Substitutions in a helical minibinder against a bacterial DUF4258 protein

The target, a bacterial DUF4258 domain-containing protein or possibly one domain of it, has this sequence: MTAKQWPAWWAWELELSPHLAKRMVDRGFTEVELRRMLEYAQGHESDVVEGRFVVAVRHAGRPWEVIVEPDGERRLLVVVTAYPVERDTP

The 93-residue minibinder starts as: SREEQRQALLRLAEDVLELIREYAEKQGTPEAAKILKRAERAAQVLPSASVEDALDLVARLLDIAGALAKVSSFRPEIERRVRALRARFKRLS

Folding the sequences together gives this model.
Amino acid sequence: MTAKQWPAWWAWELELSPHLAKRMVDRGFTEVELRRMLEYAQGHESDVVEGRFVVAVRHAGRPWEVIVEPDGERRLLVVVTAYPVERDTP
Amino acid sequence: SREEQRQALLRLAEDVLELIREYAEKQGTPEAAKILKRAERAAQVLPSASVEDALDLVARLLDIAGALAKVSSFRPEIERRVRALRARFKRLS
Repeated sequence: MTAKQWPAWWAWELELSPHLAKRMVDRGFTEVELRRMLEYAQGHESDVVEGRFVVAVRHAGRPWEVIVEPDGERRLLVVVTAYPVERDTP
Repeated sequence: SREEQRQALLRLAEDVLELIREYAEKQGTPEAAKILKRAERAAQVLPSASVEDALDLVARLLDIAGALAKVSSFRPEIERRVRALRARFKRLS
């Protein structure tokens, strides 16, 4: 398992916001692909928005950031948004 | 129309990003600079955003602006402007 260095919420079931779910279909960004992206993620860090995390992933040969918010009451990992980022030199 | 909605959302996203830039610059702290960097990374999709992308981008940027307010000496002013921008967002959603 790749979850040794990851929080307990890493293994929780994903919940997608209605807007994200719709966009993922349009962009070929399925829940299966999202889970795969997260499974191979290089790491995570706390987001500037409290309670959220930024997960650094790759998709279709590009770096992406996936913003997640664990919901401990429902034991769900809410996927807030995901977007590609530039490959920065610094 | 859908294209008019998209354009209005893109203008709103730019307005939120500019608010973040303005106050992060005034604040001048490492925390504010980090928050601005997050906003700028999220906004990289802006030039090619669909309506759906623009909805998500505006929501993301508004949340980031809220985070900036919490670490800023300008908190009441930022919160007031964010509130107005959220009202604009609600009308466009």

The site spans a helix bearing the target's H19, R23, D26 and R27, strands bearing E45, R52, V54, R62, E65, I67 and Y83, and loops at D47 to V49 and V85 to T89. At the outset, the binder's second helix offers R38 to the target's E45 and E65, and its third offers D53 and D56 to the arginines of the target's helix. All structures here are predictions, and the binding outcomes are computed from their interfaces rather than measured. Each variant is compared with the baseline, the best design up to that point.

The first variant is E52K, in the binder's third helix, where the glutamate rests against the target's R23. Predicted affinity is about the same, and the baseline stays. The lysine lies along the target's D26 and hydrogen-bonds to its backbone, while binder L57 meets the target's Y83. Having both acidic and basic neighbors may let this position accept either charge.

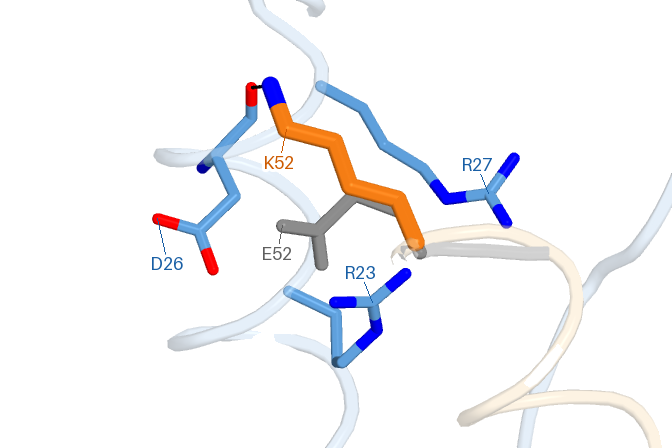
E52K near the target's R23, D26 and R27, with the old binder laid onto the new pose, the old side chain in gray, the new in orange and target residues in blue. Here and below, any dashes link polar atoms that lie close in one sampled model; the text follows the consensus of the predictions, so the two can differ.

E52T puts a short, neutral side chain in place of that same glutamate beside the target's R23. It makes little difference to predicted binding and is not kept. Threonine still touches R23, suggesting that this contact does not need a negative charge.

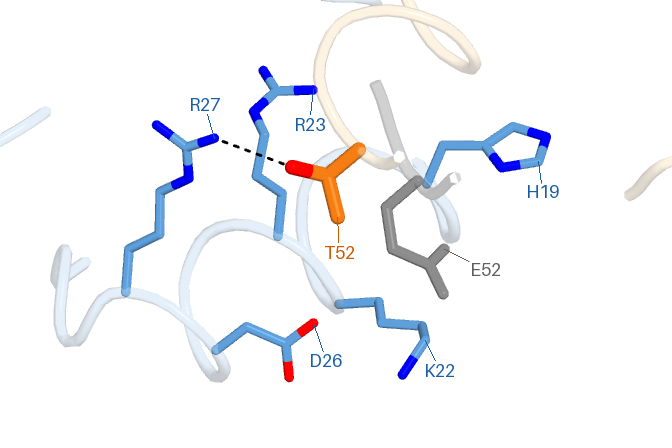
E52T with the target's H19, K22, R23, D26 and R27.

In the second helix, K34I replaces a lysine that only grazes the target's V48. Predicted affinity increases, and this becomes the baseline. Isoleucine also just brushes V48, so its own contacts do not explain the gain. Elsewhere, binder D56 and L57 settle against the target's A82 and Y83 respectively, which could reflect a small shift in seating.

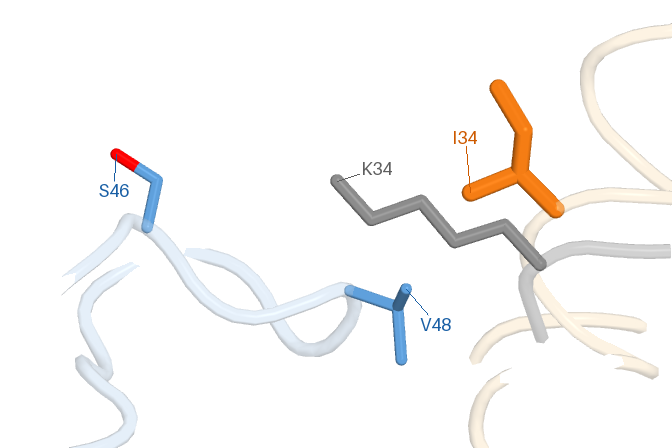
K34I with the target's S46 and V48.

A42V, further along that helix, enlarges an alanine lying against the target's Y83. The substitution is predicted to boost binding and is carried forward. Valine keeps the contact, and its extra methyl groups probably cover the aromatic ring better. Binder R38 also gains contact with the target's V54, and binder D56 trades A82 for a hydrogen bond to H19.

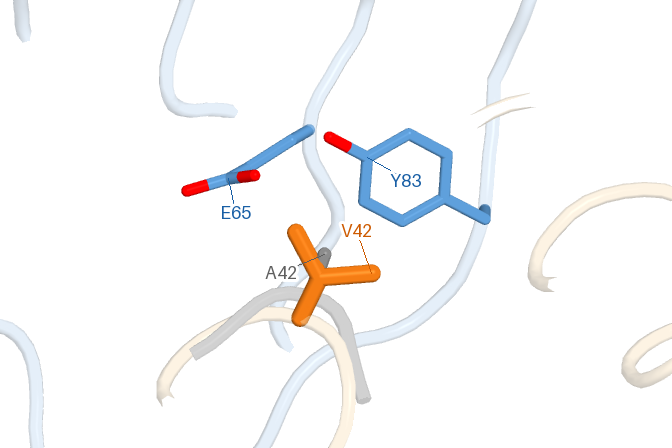
A42V with the target's E65 and Y83.

E52D shortens a glutamate that, in this baseline, forms a salt bridge with the target's R23, leans on R27 and makes backbone hydrogen bonds with both. Predicted affinity holds roughly steady, so glutamate stays. Aspartate preserves all of these interactions, apparently with reach to spare.

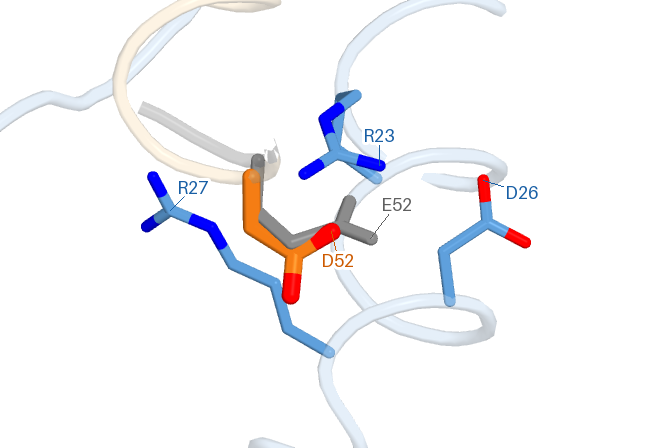
E52D with the target's R23, D26 and R27.

R60Y changes a third-helix arginine that pairs with the target's D47, lies across I67 and Y83, and hydrogen-bonds to Y83. Predicted affinity decreases sharply, and the baseline stands. Tyrosine reaches the target's D47, I67 and T81, but a hydrogen bond replaces the salt bridge and its contact with Y83 is gone. Binder R38 and R41 also change partners. Arginine probably suits this spot because its long stem covers nonpolar surface while its charged tip meets the aspartate.

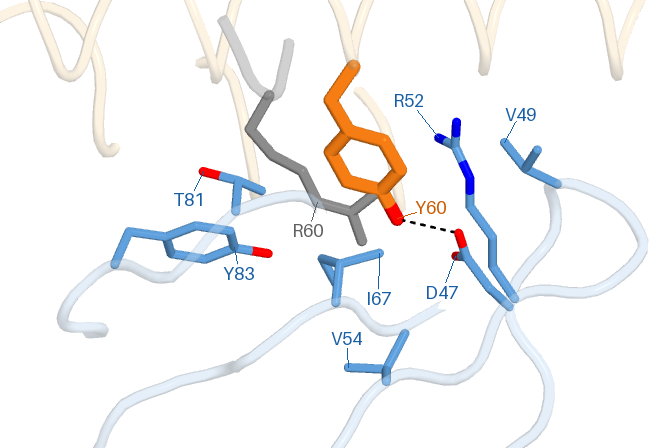
R60Y with the target's D47, R52, I67, T81 and Y83.

The next variant combines E14R, V42A and V58I. Binder V42 sits against the target's Y83, while E14 in the first helix and V58 in the third have no lasting contact with the target. It is expected to be a weaker binder and is dropped. R14 and I58 remain uninvolved and A42 still touches Y83, but binder R38 loses the target's V54, and R41 its hydrogen bond to the E86 backbone. Undoing the earlier valine gain is the likeliest cause, though the other substitutions could contribute.

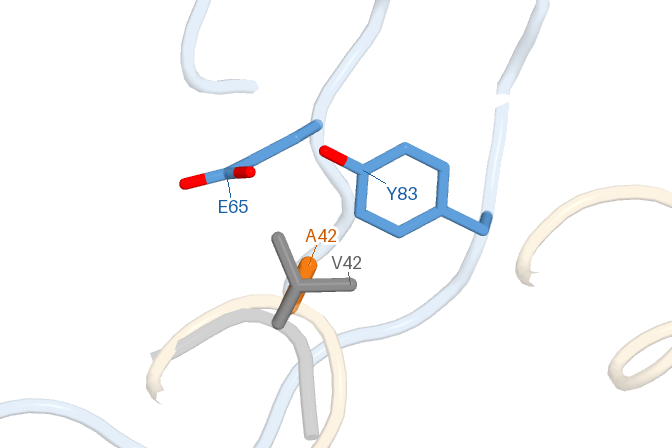
V42A with the target's E65 and Y83.

I34R restores a positive charge where the binder's isoleucine skims the target's V48. Predicted affinity is essentially unchanged, and isoleucine remains. Arginine makes the same glancing contact. Since it does as well as isoleucine, the earlier gain over lysine is hard to attribute to hydrophobicity.

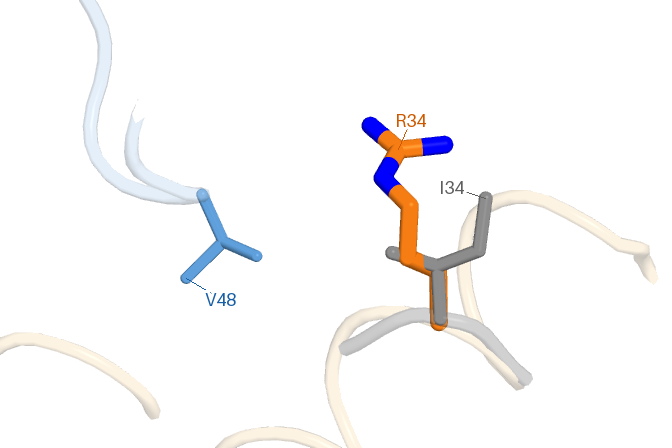
I34R with the target's V48.

V45Y places a large ring in the second helix, where valine lightly contacts the target's R62, P84 and E86. This is predicted to diminish binding, so valine is retained. Tyrosine hydrogen-bonds to the target's R62 and presses against P84, V85 and E86, yet binder V42 loses Y83 and binder E52 loses its backbone hydrogen bond with R27. The ring may prop the binder away from more useful contacts.

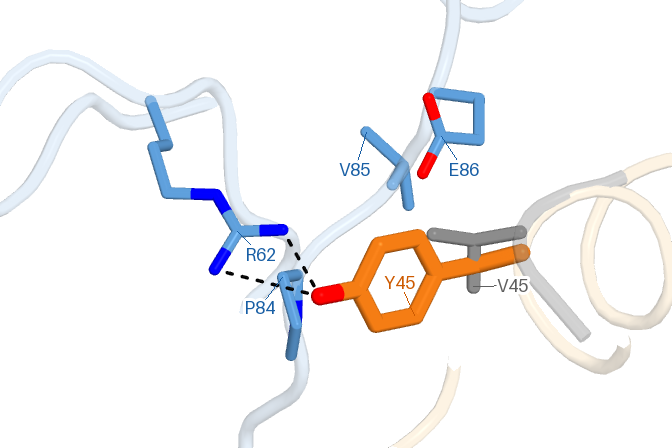
V45Y with the target's R62, P84, V85 and E86.

K37E, L57F and R60Q come together. Binder K37, in the second helix, makes no regular contact, L57 rests on the target's Y83, and R60 spans D47, I67 and Y83. Predicted affinity is much lower, and none is kept. E37 stays clear of the target, F57 only brushes R27 and Y83, and Q60 touches T81 instead of the arginine's partners. Binder R38 abandons the target's E45, V54 and E65 for D47 and Y83. Losing R60 is a plausible cause given R60Y, but this variant does not isolate it.

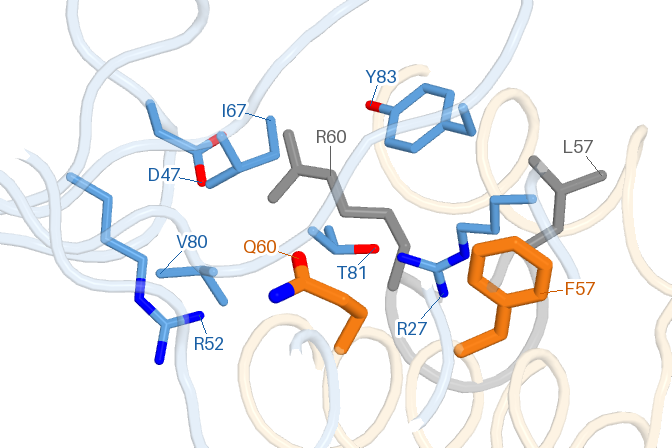
R60Q and L57F with the target's R27, D47, I67, T81 and Y83.

E14R now appears alone, reversing a first-helix charge that has no stable partner on the target. Predicted binding hardly moves, and the baseline is unchanged. The arginine finds no partner either, which points to V42A or V58I for the loss in the earlier combination.

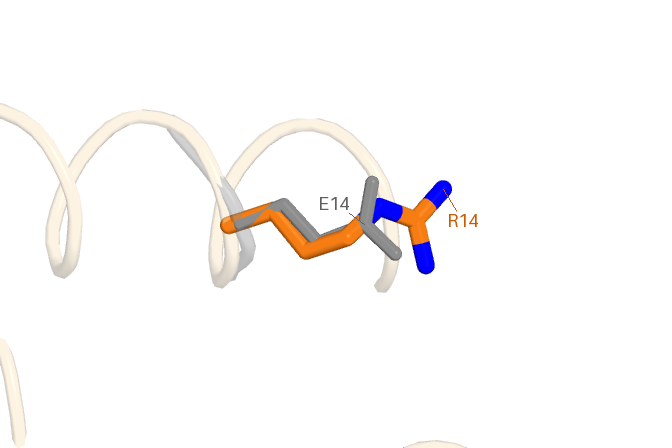
E14R, with no target residue close enough to be drawn.

I34R, Q44R and L46A all fall in the second helix. Binder I34 skims the target's V48, Q44 lies against E86, and L46 does not engage the target. Predicted affinity is higher, and all three enter the baseline. R34 lightly touches the target's D47 and V48, R44 lies against E86, and A46 stays uninvolved. Binder D56 gains contact with the target's Y83 as L57 loses it, and gives up its H19 hydrogen bond and some packing with R23. Added positive charge near the acidic loops may help, although neither new arginine forms a salt bridge. I34R was neutral alone, and no single substitution can take the credit.

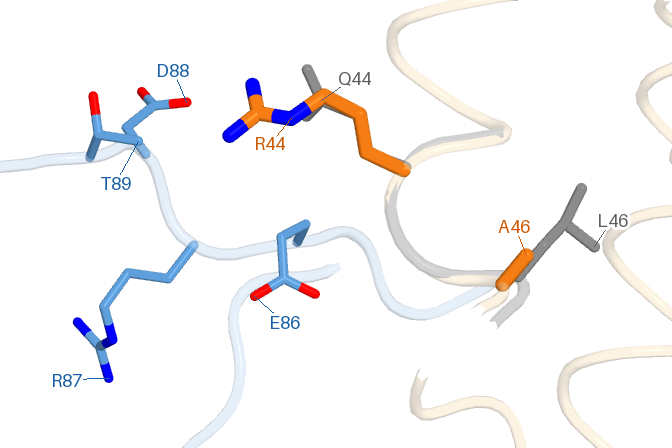
Q44R and L46A with the target's E86, R87, D88 and T89.

Next come V45G, D56E and I64L. Binder V45 borders the target's R62 and P84 to E86, while in the third helix D56 forms salt bridges with R23 and R27 and touches Y83, and I64 rests on V48. The variant is expected to be a far weaker binder and is set aside. E56 touches the target's R23 and hydrogen-bonds to T81 but makes neither salt bridge, while G45 and L64 barely reach E86 and V48 respectively. The longer acid may misplace its charge, and glycine may loosen the helix, but these effects cannot be separated.

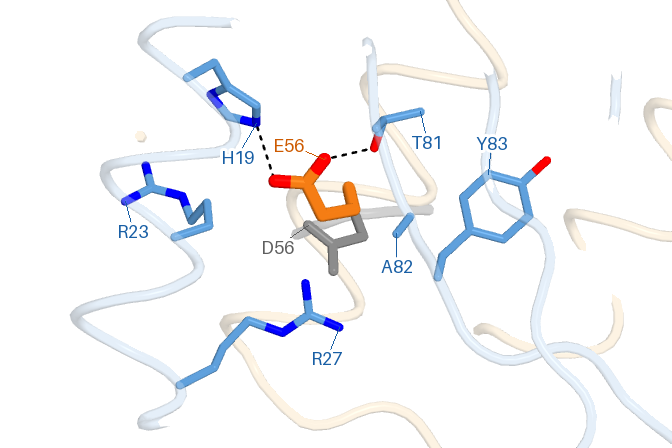
D56E with the target's R23, R27, T81 and Y83.

D53A, L55I and A59V alter the third helix. Binder D53 pairs with the target's R27 and R62 and touches P84, L55 lies against R23, and A59 just reaches H19. Together they are predicted to diminish binding greatly, so the baseline holds. A53 loses the aspartate's contacts, I55 and V59 both lean on the target's H19, and binder E52 loses its salt bridge with R23. Nonpolar contact with the histidine seems a poor exchange for those charge pairs, though branched side chains could also strain the helix.

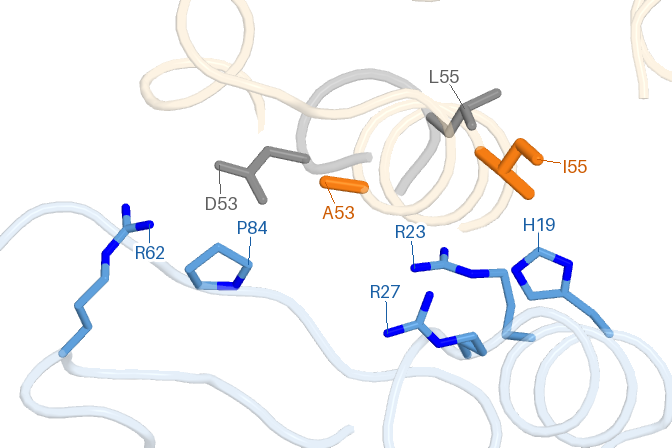
D53A and L55I with the target's H19, R23, R27, R62 and P84.

Another variant carries R34S, R41A and L55M. Binder R34 grazes the target's D47 and V48, R41 in the second helix forms a salt bridge with D88, and L55 lies along R23. Predicted affinity falls a long way, and the variant is discarded. S34 and A41 no longer engage the target, and M55 only skims H19. Binder E52 and D53 also lose their salt bridges to the target's R23 and R62 respectively. Both helices seem to lose their hold, with no one substitution clearly responsible.

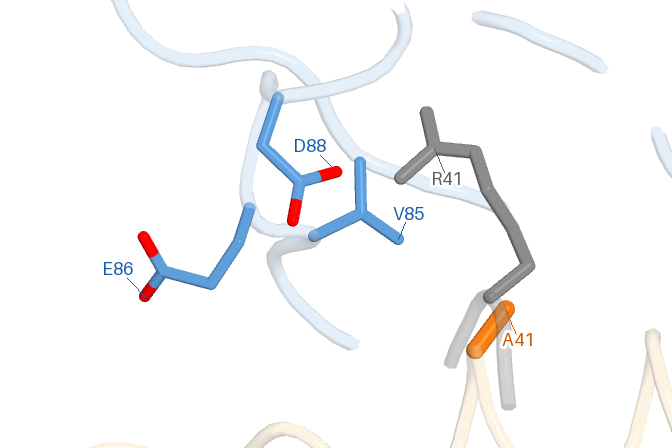
R41A with the target's V85, E86 and D88.

E52M, D56Y and R60F replace charged residues along the third helix, where E52 and D56 engage the target's R23 and R27, and R60 engages D47, I67 and Y83. Predicted affinity is far lower, and the baseline is retained. The binder cannot be placed reliably, so new contacts cannot be described. Bulky, uncharged side chains presumably leave the target's charges without partners.

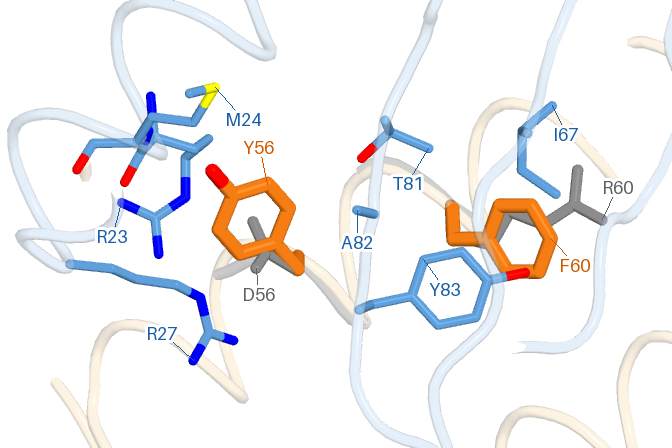
D56Y and R60F near the target's R23, R27, I67 and Y83, with the variant laid onto the earlier design's pose.

D56S changes only the binder aspartate that bridges the target's R23 and R27 and touches Y83. Predicted affinity decreases steeply, and aspartate stays. Serine merely brushes the target's T81 and A82, and binder E52 also loses its salt bridge and backbone hydrogen bonds with those arginines. The aspartate probably anchors this whole charged cluster, and its poor showing as glutamate, albeit in a combination, hints that length matters along with charge.

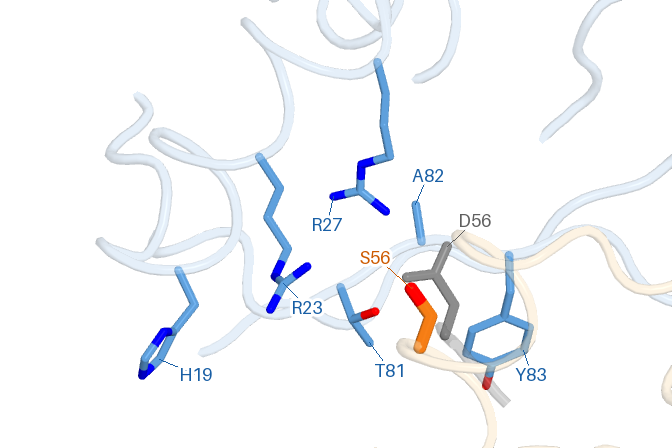
D56S with the target's R23, R27, T81, A82 and Y83.

E52D, D63N and A67T also lie in the third helix. Binder E52 engages the target's R23 and R27, D63 pairs with the target's R52, and A67 sits against V48 and V49. The combination is expected to be a much weaker binder and is not adopted. No trustworthy binding arrangement emerges. Because E52D was tolerated on an earlier baseline, suspicion falls on neutralizing D63 or crowding the target's valines with threonine.

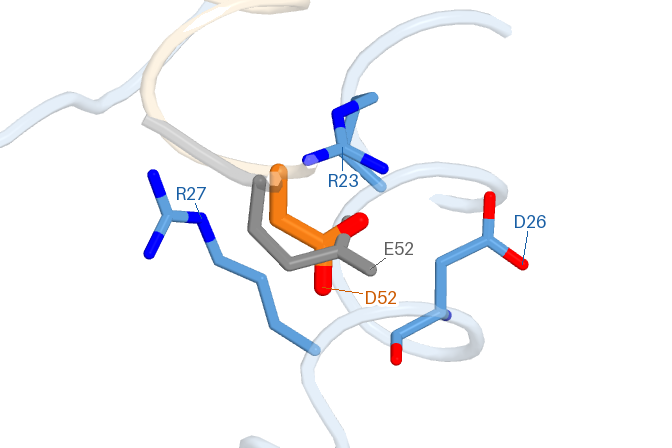
E52D near the target's R23, D26 and R27, with the variant laid onto the earlier design's pose.

The best design overall comes from the I34R, Q44R and L46A variant and differs from the start by K34R, A42V, Q44R and L46A. Its interface is modelled with confidence, and its predicted affinity is much higher than the starting design's. Its sequence is: SREEQRQALLRLAEDVLELIREYAEKQGTPEAARILKRAERVARVAPSASVEDALDLVARLLDIAGALAKVSSFRPEIERRVRALRARFKRLS

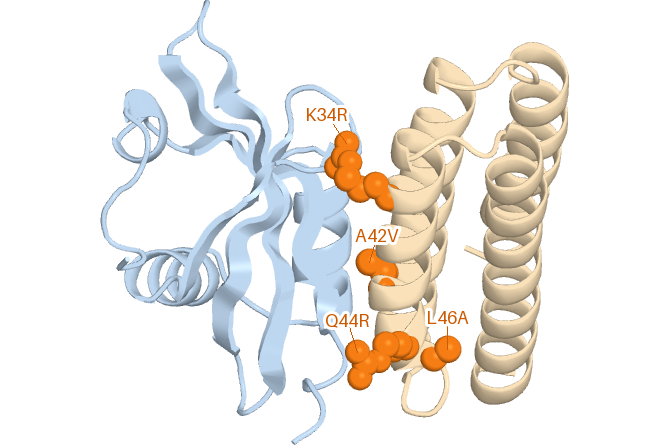
The final complex, with the target in pale blue, the binder in pale orange and the side chains that differ from the start as orange spheres.

The predictions favor a binder that matches this target's charges around a modest nonpolar patch. The clearest preferences are aspartate at binder position 56, facing the target's R23 and R27, and arginine at 60, reaching D47 across I67 and Y83. Valine at 42 is favored over alanine against Y83, and valine at 45 over tyrosine. Binder position 52 accepted several side chains on earlier baselines, and 34 takes isoleucine or arginine.

Less firmly, since they were never changed alone, the predictions support binder acids at 53 and 63 for the target's arginines, binder arginines at 38, 41 and 44 for its acidic residues, and I35, I64 and A67 against its V48 loop. They argue against trading the central salt bridges for neutral or aromatic side chains, and against bulk that wins local contacts while displacing those of neighboring residues.